# Reshaping a nanobody's interface with a Pseudomonas transporter

The target is a transporter from the Pseudomonas syringae group.

Target sequence: MKWYPILGVFTLAIMVGANAADKVEVSNLTVTDTASGKIHYIQGTAHNVSGAPLGFVALTFKLYDSEDNVVGNALAVGQGIGTNENYKFSTGTTLEFSRVELSSIETQ

Starting nanobody, numbered sequentially along the chain: QLQLVESGGGLVQAGGSLRLSCTASGSIYAMGWFRQGPGKEREFVAYIFWKDGSTYYADSVKGRFTISRDNAKNTLYLQMNSLKSEDTAVYYCAAILSGPIPEDVWGKGTRVTVSS

Predicted starting complex, target first:
């Protein structure tokens, strides 16, 4: 299992979406690989702190190379996350990257 | 391996309409549209869950945009009405495919320009 250095993962404050940071807290952001190293899984926990059920959560990630160029995006979506519940997300990509950053949270 | 093919972008006057489409190969869990305007970050537009048909929209497009799907053609649509200059962006189709290990796929984007 390969571990990516996650620079800027704790920059959760860079995300300025209306209501997003007040409704969902993302933690334990990690990257794990398949044994072949061809698929990279972006994993973590989205905690519903909104005080109400959320019908929809979408997390968008930016993927960077070692020179901080954006090489792509990744997306995780969850449905029906109850009050104070956790959604443990895992999304796979075949893109090669050195760093991942949570760029937006959409809730409804 | 996995393919999303977008179409329907173009130049349109404010108040006009466009319909975007996106065809996927493979089994779909959910699909939607994101957009990136000049100098902006990519933002959510609309999303649909394939099995139950549940839809979700960004506040900025509610009442003007309609997301829909055609299961037989494995195709996602976005009907965009009452277009505004603020809707100018590259529109991206995004899918989460069904399978034992979910995988997200993005299209290359289709440009929409709304002129005043």
């Amino acid at each position: 299992m390969k571990w990516y250095p996650i620079l800027g993962v704790f920059t959760l404050a860079i995300m300025v979406g209306a209501n997003a940071a007040d409704k969902v807290e993302v933690s334990n952001l990690t990257v794990t690989d398949t044994a072949s190293g061809k698929i990279h899984y972006i994993q973590g926990t989205a905690h519903n702190v909104s005080g109400a059920p959320l019908g929809f959560v979408a997390l968008t990630f930016k993927l960077y190379d070692s020179e901080d160029n954006v090489v792509g995006n990744a997306l995780a979506v969850g449905q029906g996350i109850g009050t104070n519940e956790n959604y443990k997300f895992s999304t796979g990509t075949t893109l090669e990257f050195s760093r991942v950053e949570l760029s937006s949270i959409e809730t409804q | 391996q996995l393919q999303l093919v977008e179409s329907g972008g173009g130049l349109v006057q404010a108040g006009g309409s466009l319909r975007l489409s996106c065809t996927a190969s493979g089994s779909i869990y959910a699909m939607g549209w994101f957009r990136q305007g000049p100098g902006k970050e990519r933002e959510f537009v609309a999303y649909i869950f394939w099995k139950d048909g549940s839809t979700y929209y960004a506040d900025s497009v509610k009442g003007r945009f309609t997301i829909s799907r055609d299961n037989a053609k494995n195709t996602l649509y976005l009907q965009m009405n009452s277009l505004k200059s603020e809707d100018t962006a590259v529109y991206y189709c995004a899918a989460i495919l069904s399978g034992p290990i979910p995988e997200d796929v993005w299209g290359k984007g289709t440009r929409v320009t709304v002129s005043s």

Every structure and binding effect described here is a computational prediction, not a measurement.

## Binder position 104 and the interface tyrosines

Round 1 introduces Asp52Ser/Asp104Thr into the binder, and the complex is predicted to form about as readily as before. Thr104 keeps the backbone hydrogen bond to target Gly92, but trades a hydrogen bond with target Thr91 for one with the backbone of target Leu75. Ser52 gives up a marginal contact with target Gln79, which now bonds to the binder's Tyr56. These changes may cancel out. The starting design remains the template, the best design so far and the base for the next mutations.

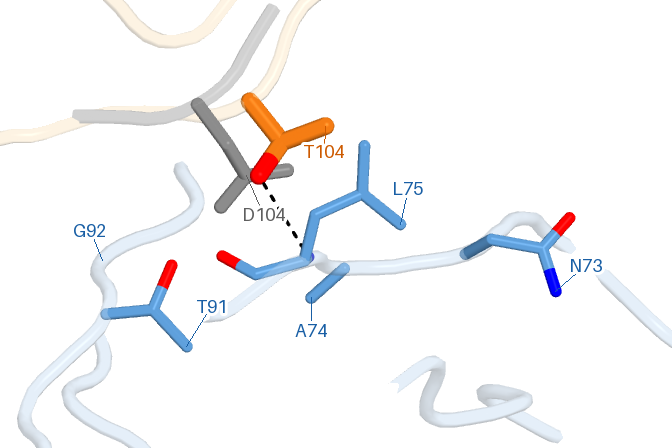
Asp104Thr is shown near target Leu75, Thr91 and Gly92, with the old side chain gray, the new one orange and target residues blue. Throughout, dashed lines are the polar contacts of just the one model drawn; the text goes by what most predictions agree on, which may be fewer bonds.

Round 2 applies Tyr56Gln/Glu103Gln, which is predicted to be highly detrimental to binding. In the template, Tyr56 lies against target Gly55, Phe56 and Gln108 and bonds to the glycine's backbone, while Glu103 only grazes target Gly92 and Thr94. The variant cannot be placed reliably on the target. Losing the aromatic ring is the likelier cause, although the mutations are not tested separately.

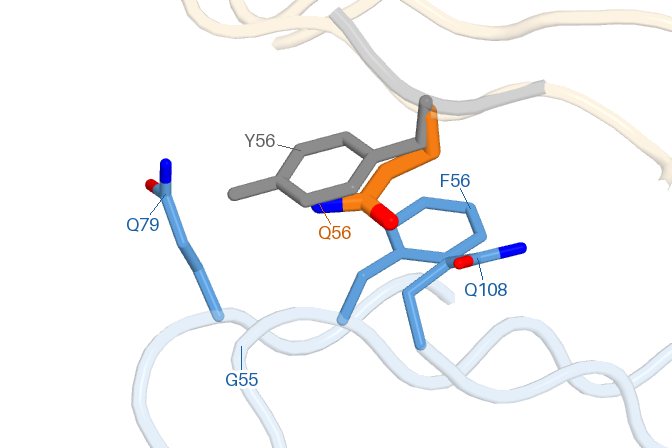
Tyr56Gln is shown with target Gly55, Phe56, Gln79 and Gln108.

With Tyr56Asp/Ile101Leu in round 3, predicted binding weakens sharply. No dependable binding arrangement emerges, so only the old contacts offer clues. A short, charged aspartate is probably a poor substitute for a ring resting against target Phe56. The mutation at 101 may also disturb the packing against target Tyr41.

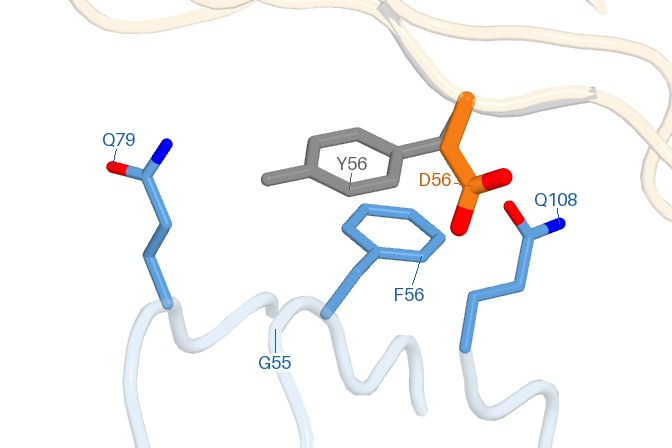
Tyr56Asp, laid onto the template's pose, is shown with target Gly55, Phe56, Gln79 and Gln108.

In round 4, there is reason to expect that Tyr47Asp/Ile101Asn makes binding much weaker. Tyr47 covers a hydrophobic patch formed by target Phe56, Leu75 and Val77, and Ile101 meets target Tyr41. The variant's position on the target is uncertain. Both replacements are small and polar, and burying aspartate against that patch would probably cost it its water without supplying a partner for its charge.

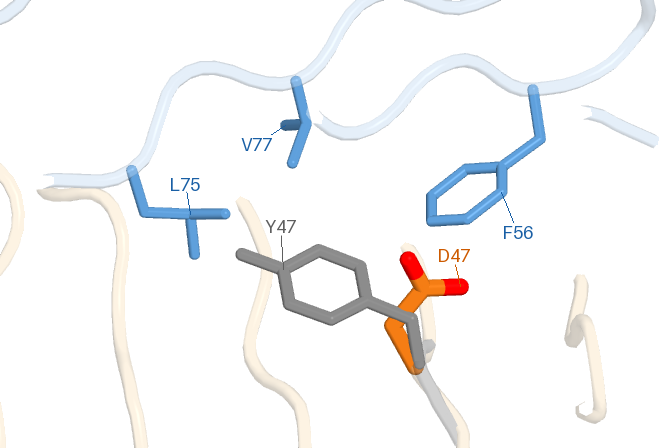
Tyr47Asp, laid onto the template's pose, is shown with target Phe56, Leu75 and Val77.

## CDR3 beside target Leu75 and Gly92

Round 5 assesses the Glu103Thr/Asp104Ser variant, which is predicted to bind much more strongly than the template. Both positions lie in CDR3, the nanobody's third variable loop. Thr103 settles against target Gly92, which glutamate hardly reached. Ser104 gives up packing with target Ala74 but keeps the hydrogen bonds to target Thr91 and Gly92, and it now touches target Leu75 and bonds to its backbone.

Neutral side chains may fit against these target strands more easily than carboxylates, which are costly to bury. The pair is carried forward as the new template.

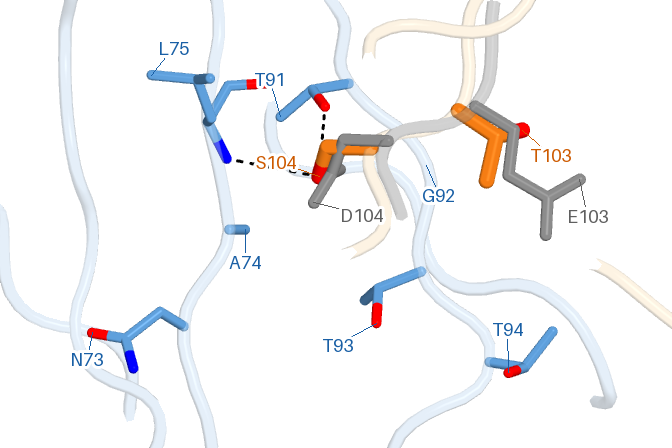
Glu103Thr/Asp104Ser is shown with target Ala74, Leu75, Thr91 and Gly92.

Upon Ser54Asn/Ser104Arg in round 6, the complex is predicted to form far less readily. The model finds no trustworthy fit. Ser54 had only a faint contact with target Gln79, whereas Ser104 was hydrogen-bonded to target Leu75, Thr91 and Gly92. Arginine may simply be too long for that space.

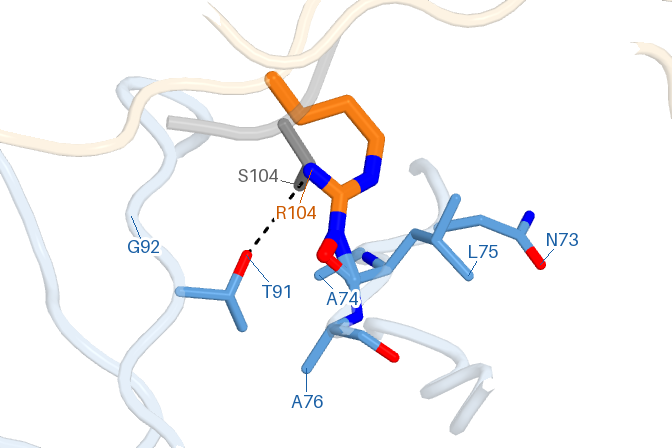
Ser104Arg is shown with target Asn73 through Ala76, Thr91 and Gly92.

Round 7 applies Thr103Ser/Ser104Thr, which is predicted to be detrimental to binding. Ser103 still touches target Gly92, and Thr104 retains serine's hydrogen bonds while adding contact with target Ala74. Elsewhere, Ile96 gains packing with target Val77 and Tyr56 loses its bond to target Gln79. The extra methyl group at 104 might shift the binder, but the local contacts do not explain the decline.

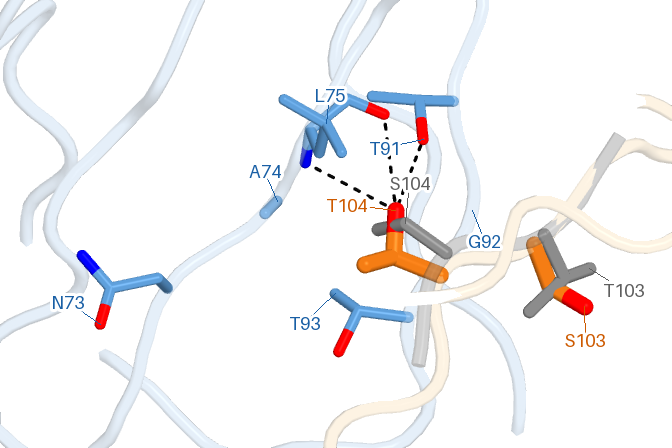
Thr103Ser/Ser104Thr is shown with target Ala74, Leu75, Thr91 and Gly92.

## The loops facing target Gln79 and Gly92

With Ser54Asn/Pro102Leu in round 8, predicted binding improves. Asn54 forms a hydrogen bond with target Gln79, which also gains a bond from the binder's Asp52 and packing from its Tyr56. Asparagine reaches farther than serine and can both donate and accept hydrogen bonds, which plausibly suits a glutamine partner. Leu102 keeps proline's backbone bond to target Gly92, and its share of the gain is unknown.

Both mutations enter the template. Asn54 also appeared in round 6, so that loss now points more firmly to Arg104.

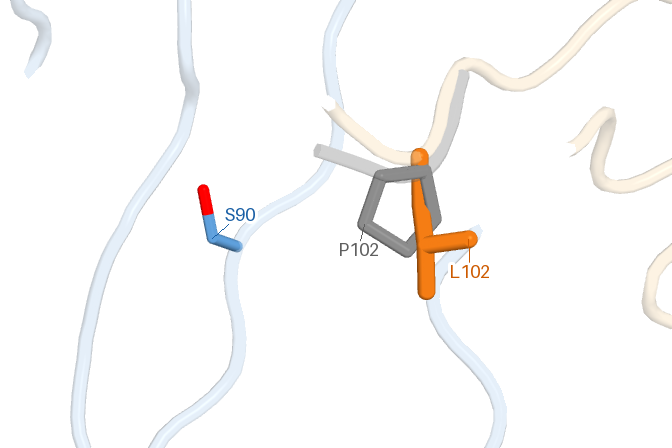
Pro102Leu is shown beside target Ser90.

In round 9, there is reason to expect that Leu102Thr/Ser104Met makes binding much weaker. Thr102 preserves the backbone bond to target Gly92. Met104, however, loses serine's hydrogen bonds to target Leu75, Thr91 and Gly92 and merely brushes the surface. A long side chain without a hydroxyl seems ill suited to this site.

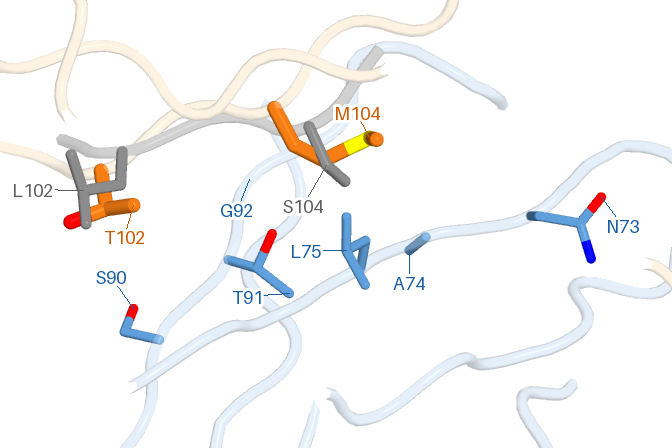
Leu102Thr/Ser104Met is shown with target Leu75, Ser90, Thr91 and Gly92.

Round 10 assesses Tyr29Glu/Thr103Val, and the variant is predicted to bind about as strongly as the template. Tyr29 scarcely reaches target Val77, and Glu29 makes no lasting contact. Val103 rests on target Gly92 just as the similarly shaped threonine does, suggesting that a hydroxyl is dispensable there. The template is unchanged.

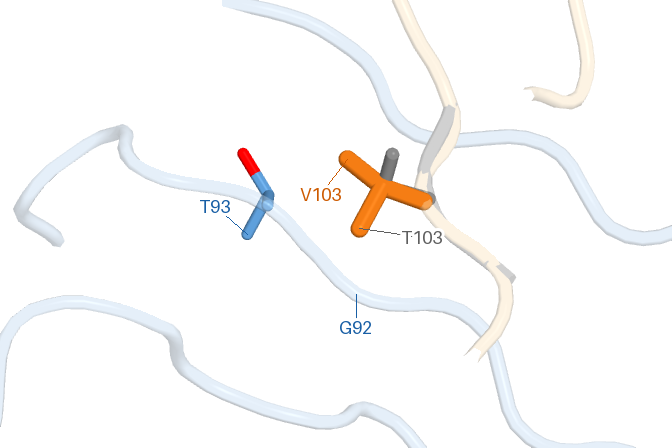
Thr103Val is shown with target Gly92 and Thr93.

Upon Tyr56Arg/Ser104Thr in round 11, the modelled complex forms far less readily. Arg56 still lies along target Gly55, Phe56 and Gln108, and it bonds to the glycine's backbone. However, it lacks tyrosine's packing and hydrogen bond with target Gln79, and Asp52 lets go of that residue too. Thr104 keeps the local hydrogen bonds but leans on target Ala74 instead of Leu75. Either mutation could contribute.

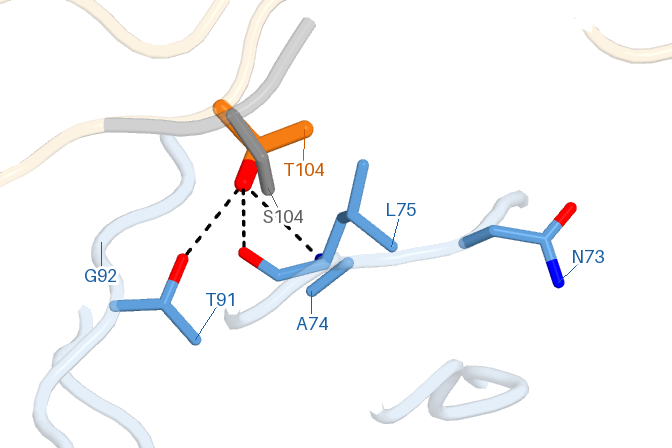
Ser104Thr is shown with target Asn73, Ala74, Leu75, Thr91 and Gly92.

Round 12 applies Asp52Ser/Ser104Thr, which is predicted to be highly detrimental to binding. Ser52 loses aspartate's bond to target Gln79. Thr104 keeps its hydrogen bonds, but Trp106 comes off target Leu75, and new packing by Ile96 and Ile101 evidently does not compensate.

The same two residues were neutral in round 1. There, Asp52 had no hydrogen bond to lose and threonine replaced aspartate rather than serine, which illustrates how a mutation's effect can depend on its template.

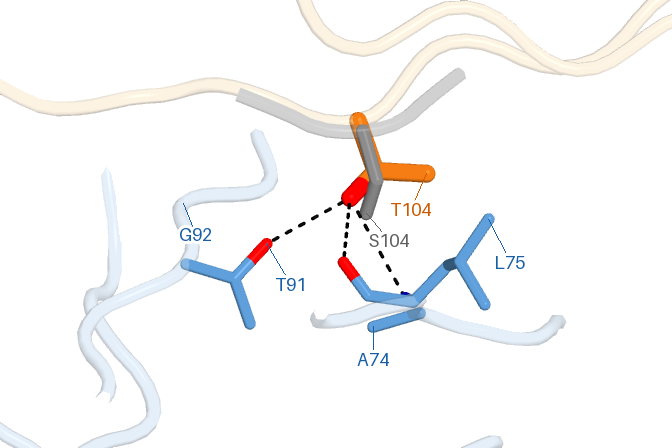
Ser104Thr is shown with target Ala74, Leu75, Thr91 and Gly92.

## The target Val77 patch and the neighboring CDR3 site

With Ala30Ile/Phe49Ala in round 13, computed binding weakens greatly. Phe49 spans target Phe56, Val77, Gly78 and Gln79, whereas alanine only just reaches the last of these. Asp52 and Asn54 both lose their bonds to target Gln79, so the ring may also help position its polar neighbors. Added contacts, including Ile30 against target Val77, do not make up the difference.

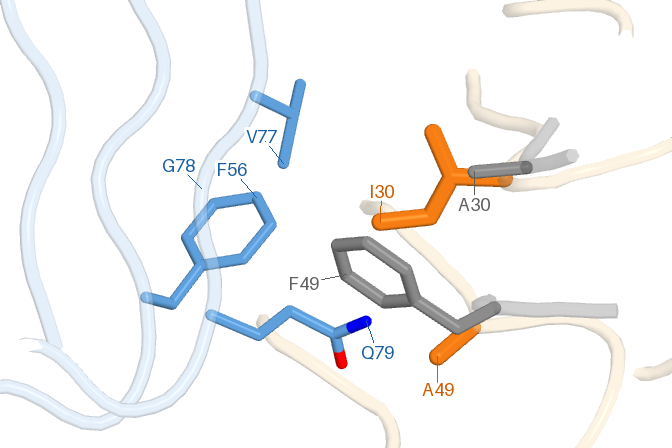
Ala30Ile/Phe49Ala is shown with target Phe56, Val77, Gly78 and Gln79.

Round 14 assesses Leu102Tyr/Ser104Gln, and the variant is predicted to bind less strongly than the template. Tyr102 maintains the backbone bond to target Gly92. Gln104 bonds to target Leu75, Gly92 and Thr93, but loses the bond to target Thr91 and the packing against target Leu75. Thr103 also lifts off target Gly92. Glutamine's amide may partly offset its bulk, which would fit a milder loss than in the arginine and methionine variants.

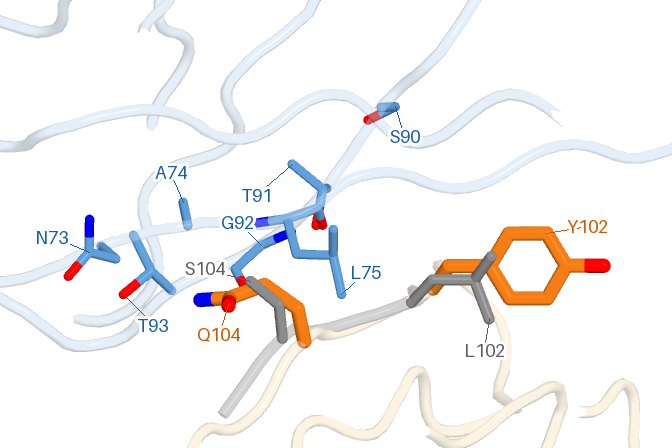
Leu102Tyr/Ser104Gln is shown with target Ala74, Leu75 and Ser90 through Thr93.

In round 15, there is reason to expect that Phe49Val/Thr103Arg makes binding much weaker. Val49 touches target Gln79 but no longer covers target Phe56, Val77 or Gly78, and Asp52 and Asn54 again lose their hydrogen bonds. Arg103 keeps the contact with target Gly92. The resemblance to round 13 suggests that position 49 needs the reach of a ring as well as hydrophobicity.

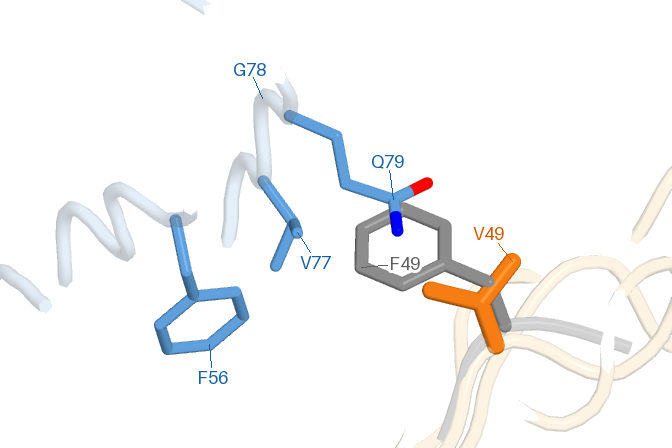
Phe49Val is shown with target Phe56, Val77, Gly78 and Gln79.

## The surfaces around target Tyr41 and Leu75

Upon Ala94Val/Ile101Met in round 16, the complex is predicted to form about as readily as the template's. Val94 turns a glancing contact with target Leu75 into packing. Met101 stays against target Tyr41 but loses target Ile39. One modest hydrophobic gain may balance one modest loss, and neither mutation is kept.

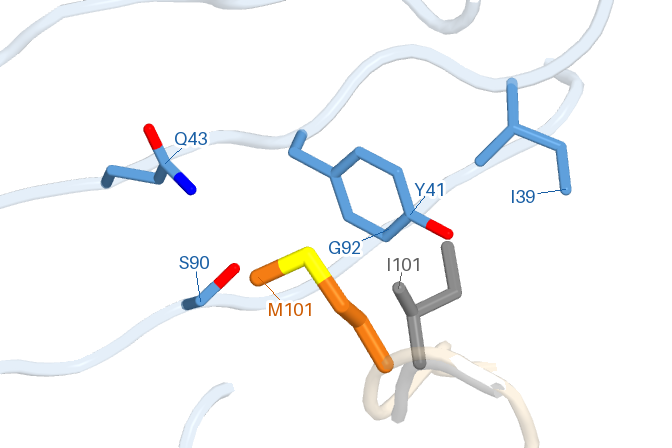
Ile101Met is shown with target Ile39, Tyr41, Gln43 and Ser90.

Round 17 applies Ile101Arg/Thr103Leu, which is predicted to be beneficial for binding. Arg101 also gives up target Ile39, but it holds on to target Tyr41 and adds a hydrogen bond to target Ser90. Arginine can lie along an aromatic ring while its tip reaches a polar partner. The larger Leu103 extends from target Gly92 to Thr93, and Ser104 gains a further bond to the backbone of target Gly92. Both mutations may contribute, and both join the template.

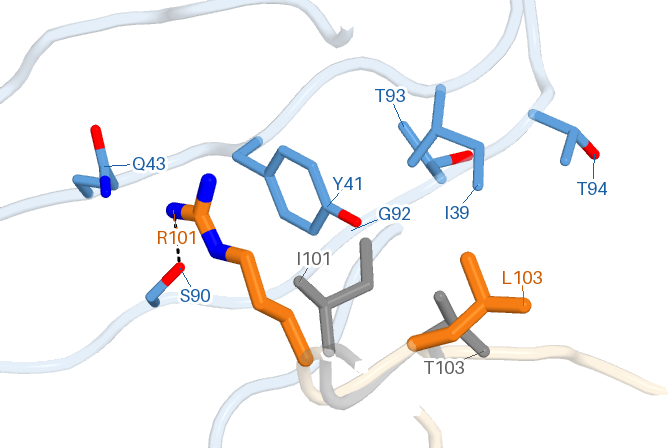
Ile101Arg/Thr103Leu is shown with target Ile39, Tyr41, Ser90, Gly92 and Thr93.

With Tyr47Arg/Leu102Arg in round 18, predicted binding falls steeply. The variant has no reliably modelled position on the target. Residue 102 has kept its backbone bond to target Gly92 through several side chains, so suspicion falls mainly on position 47. As in round 4, a charged group replaces the ring that covers target Phe56, Leu75 and Val77.

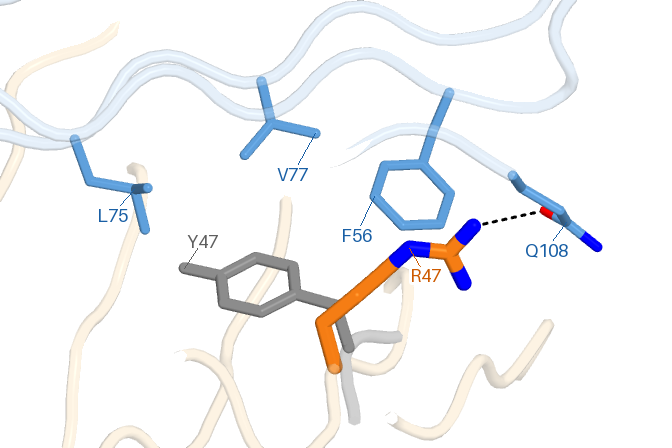
Tyr47Arg is shown with target Phe56, Leu75, Val77 and Gln108.

## The whole interface

The best design overall is the template from round 17, carrying Ser54Asn/Ile101Arg/Pro102Leu/Glu103Leu/Asp104Ser. It is predicted to bind much more strongly than the starting nanobody, and its interface is modelled with confidence.

Final sequence: QLQLVESGGGLVQAGGSLRLSCTASGSIYAMGWFRQGPGKEREFVAYIFWKDGNTYYADSVKGRFTISRDNAKNTLYLQMNSLKSEDTAVYYCAAILSGPRLLSVWGKGTRVTVSS

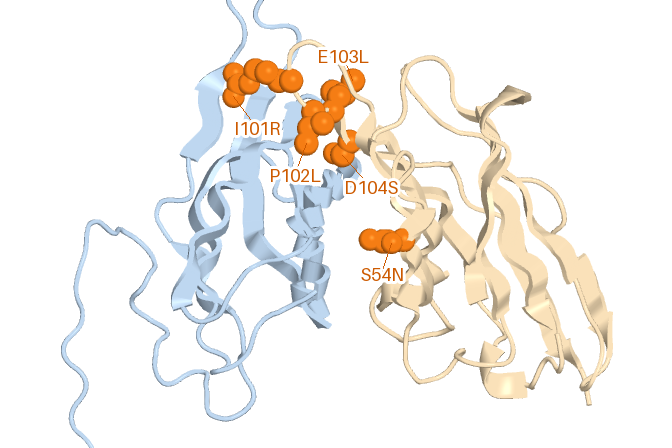
The final complex is shown with the target pale blue, the binder pale orange and the side chains that differ from the start as orange spheres.

The predictions favor a binder with an aromatic core: Tyr47 over target Phe56, Leu75 and Val77, with Phe49 and Tyr56 bridging target Phe56 and Gln79. Beside it, they favor hydrogen-bonding partners for target Gln79, supplied by Asp52, Asn54 and Tyr56. Other contacts persist but are never varied, including Phe34 and Trp106 against target Leu75, Phe44 against target Phe56, and the salt bridge from Glu41 to target Lys62.

In CDR3, the favored arrangement pairs the backbones of residues 102 and 104 with target Gly92. Serine is the preferred side chain at 104, apparently because it is small, neutral and able to hydrogen-bond. An uncharged packing residue suits 103, with leucine faring best in combination with Arg101, which reaches target Tyr41 and Ser90.

The predictions argue against charges at 47, small side chains at 49, polar or charged replacements for the ring at 56, and removing Asp52 once it bonds to target Gln79. They also disfavor the acidic pair at 103 and 104, and larger replacements for Ser104, even threonine. Because the mutations come in pairs, these preferences are inferences, firmest where several rounds agree.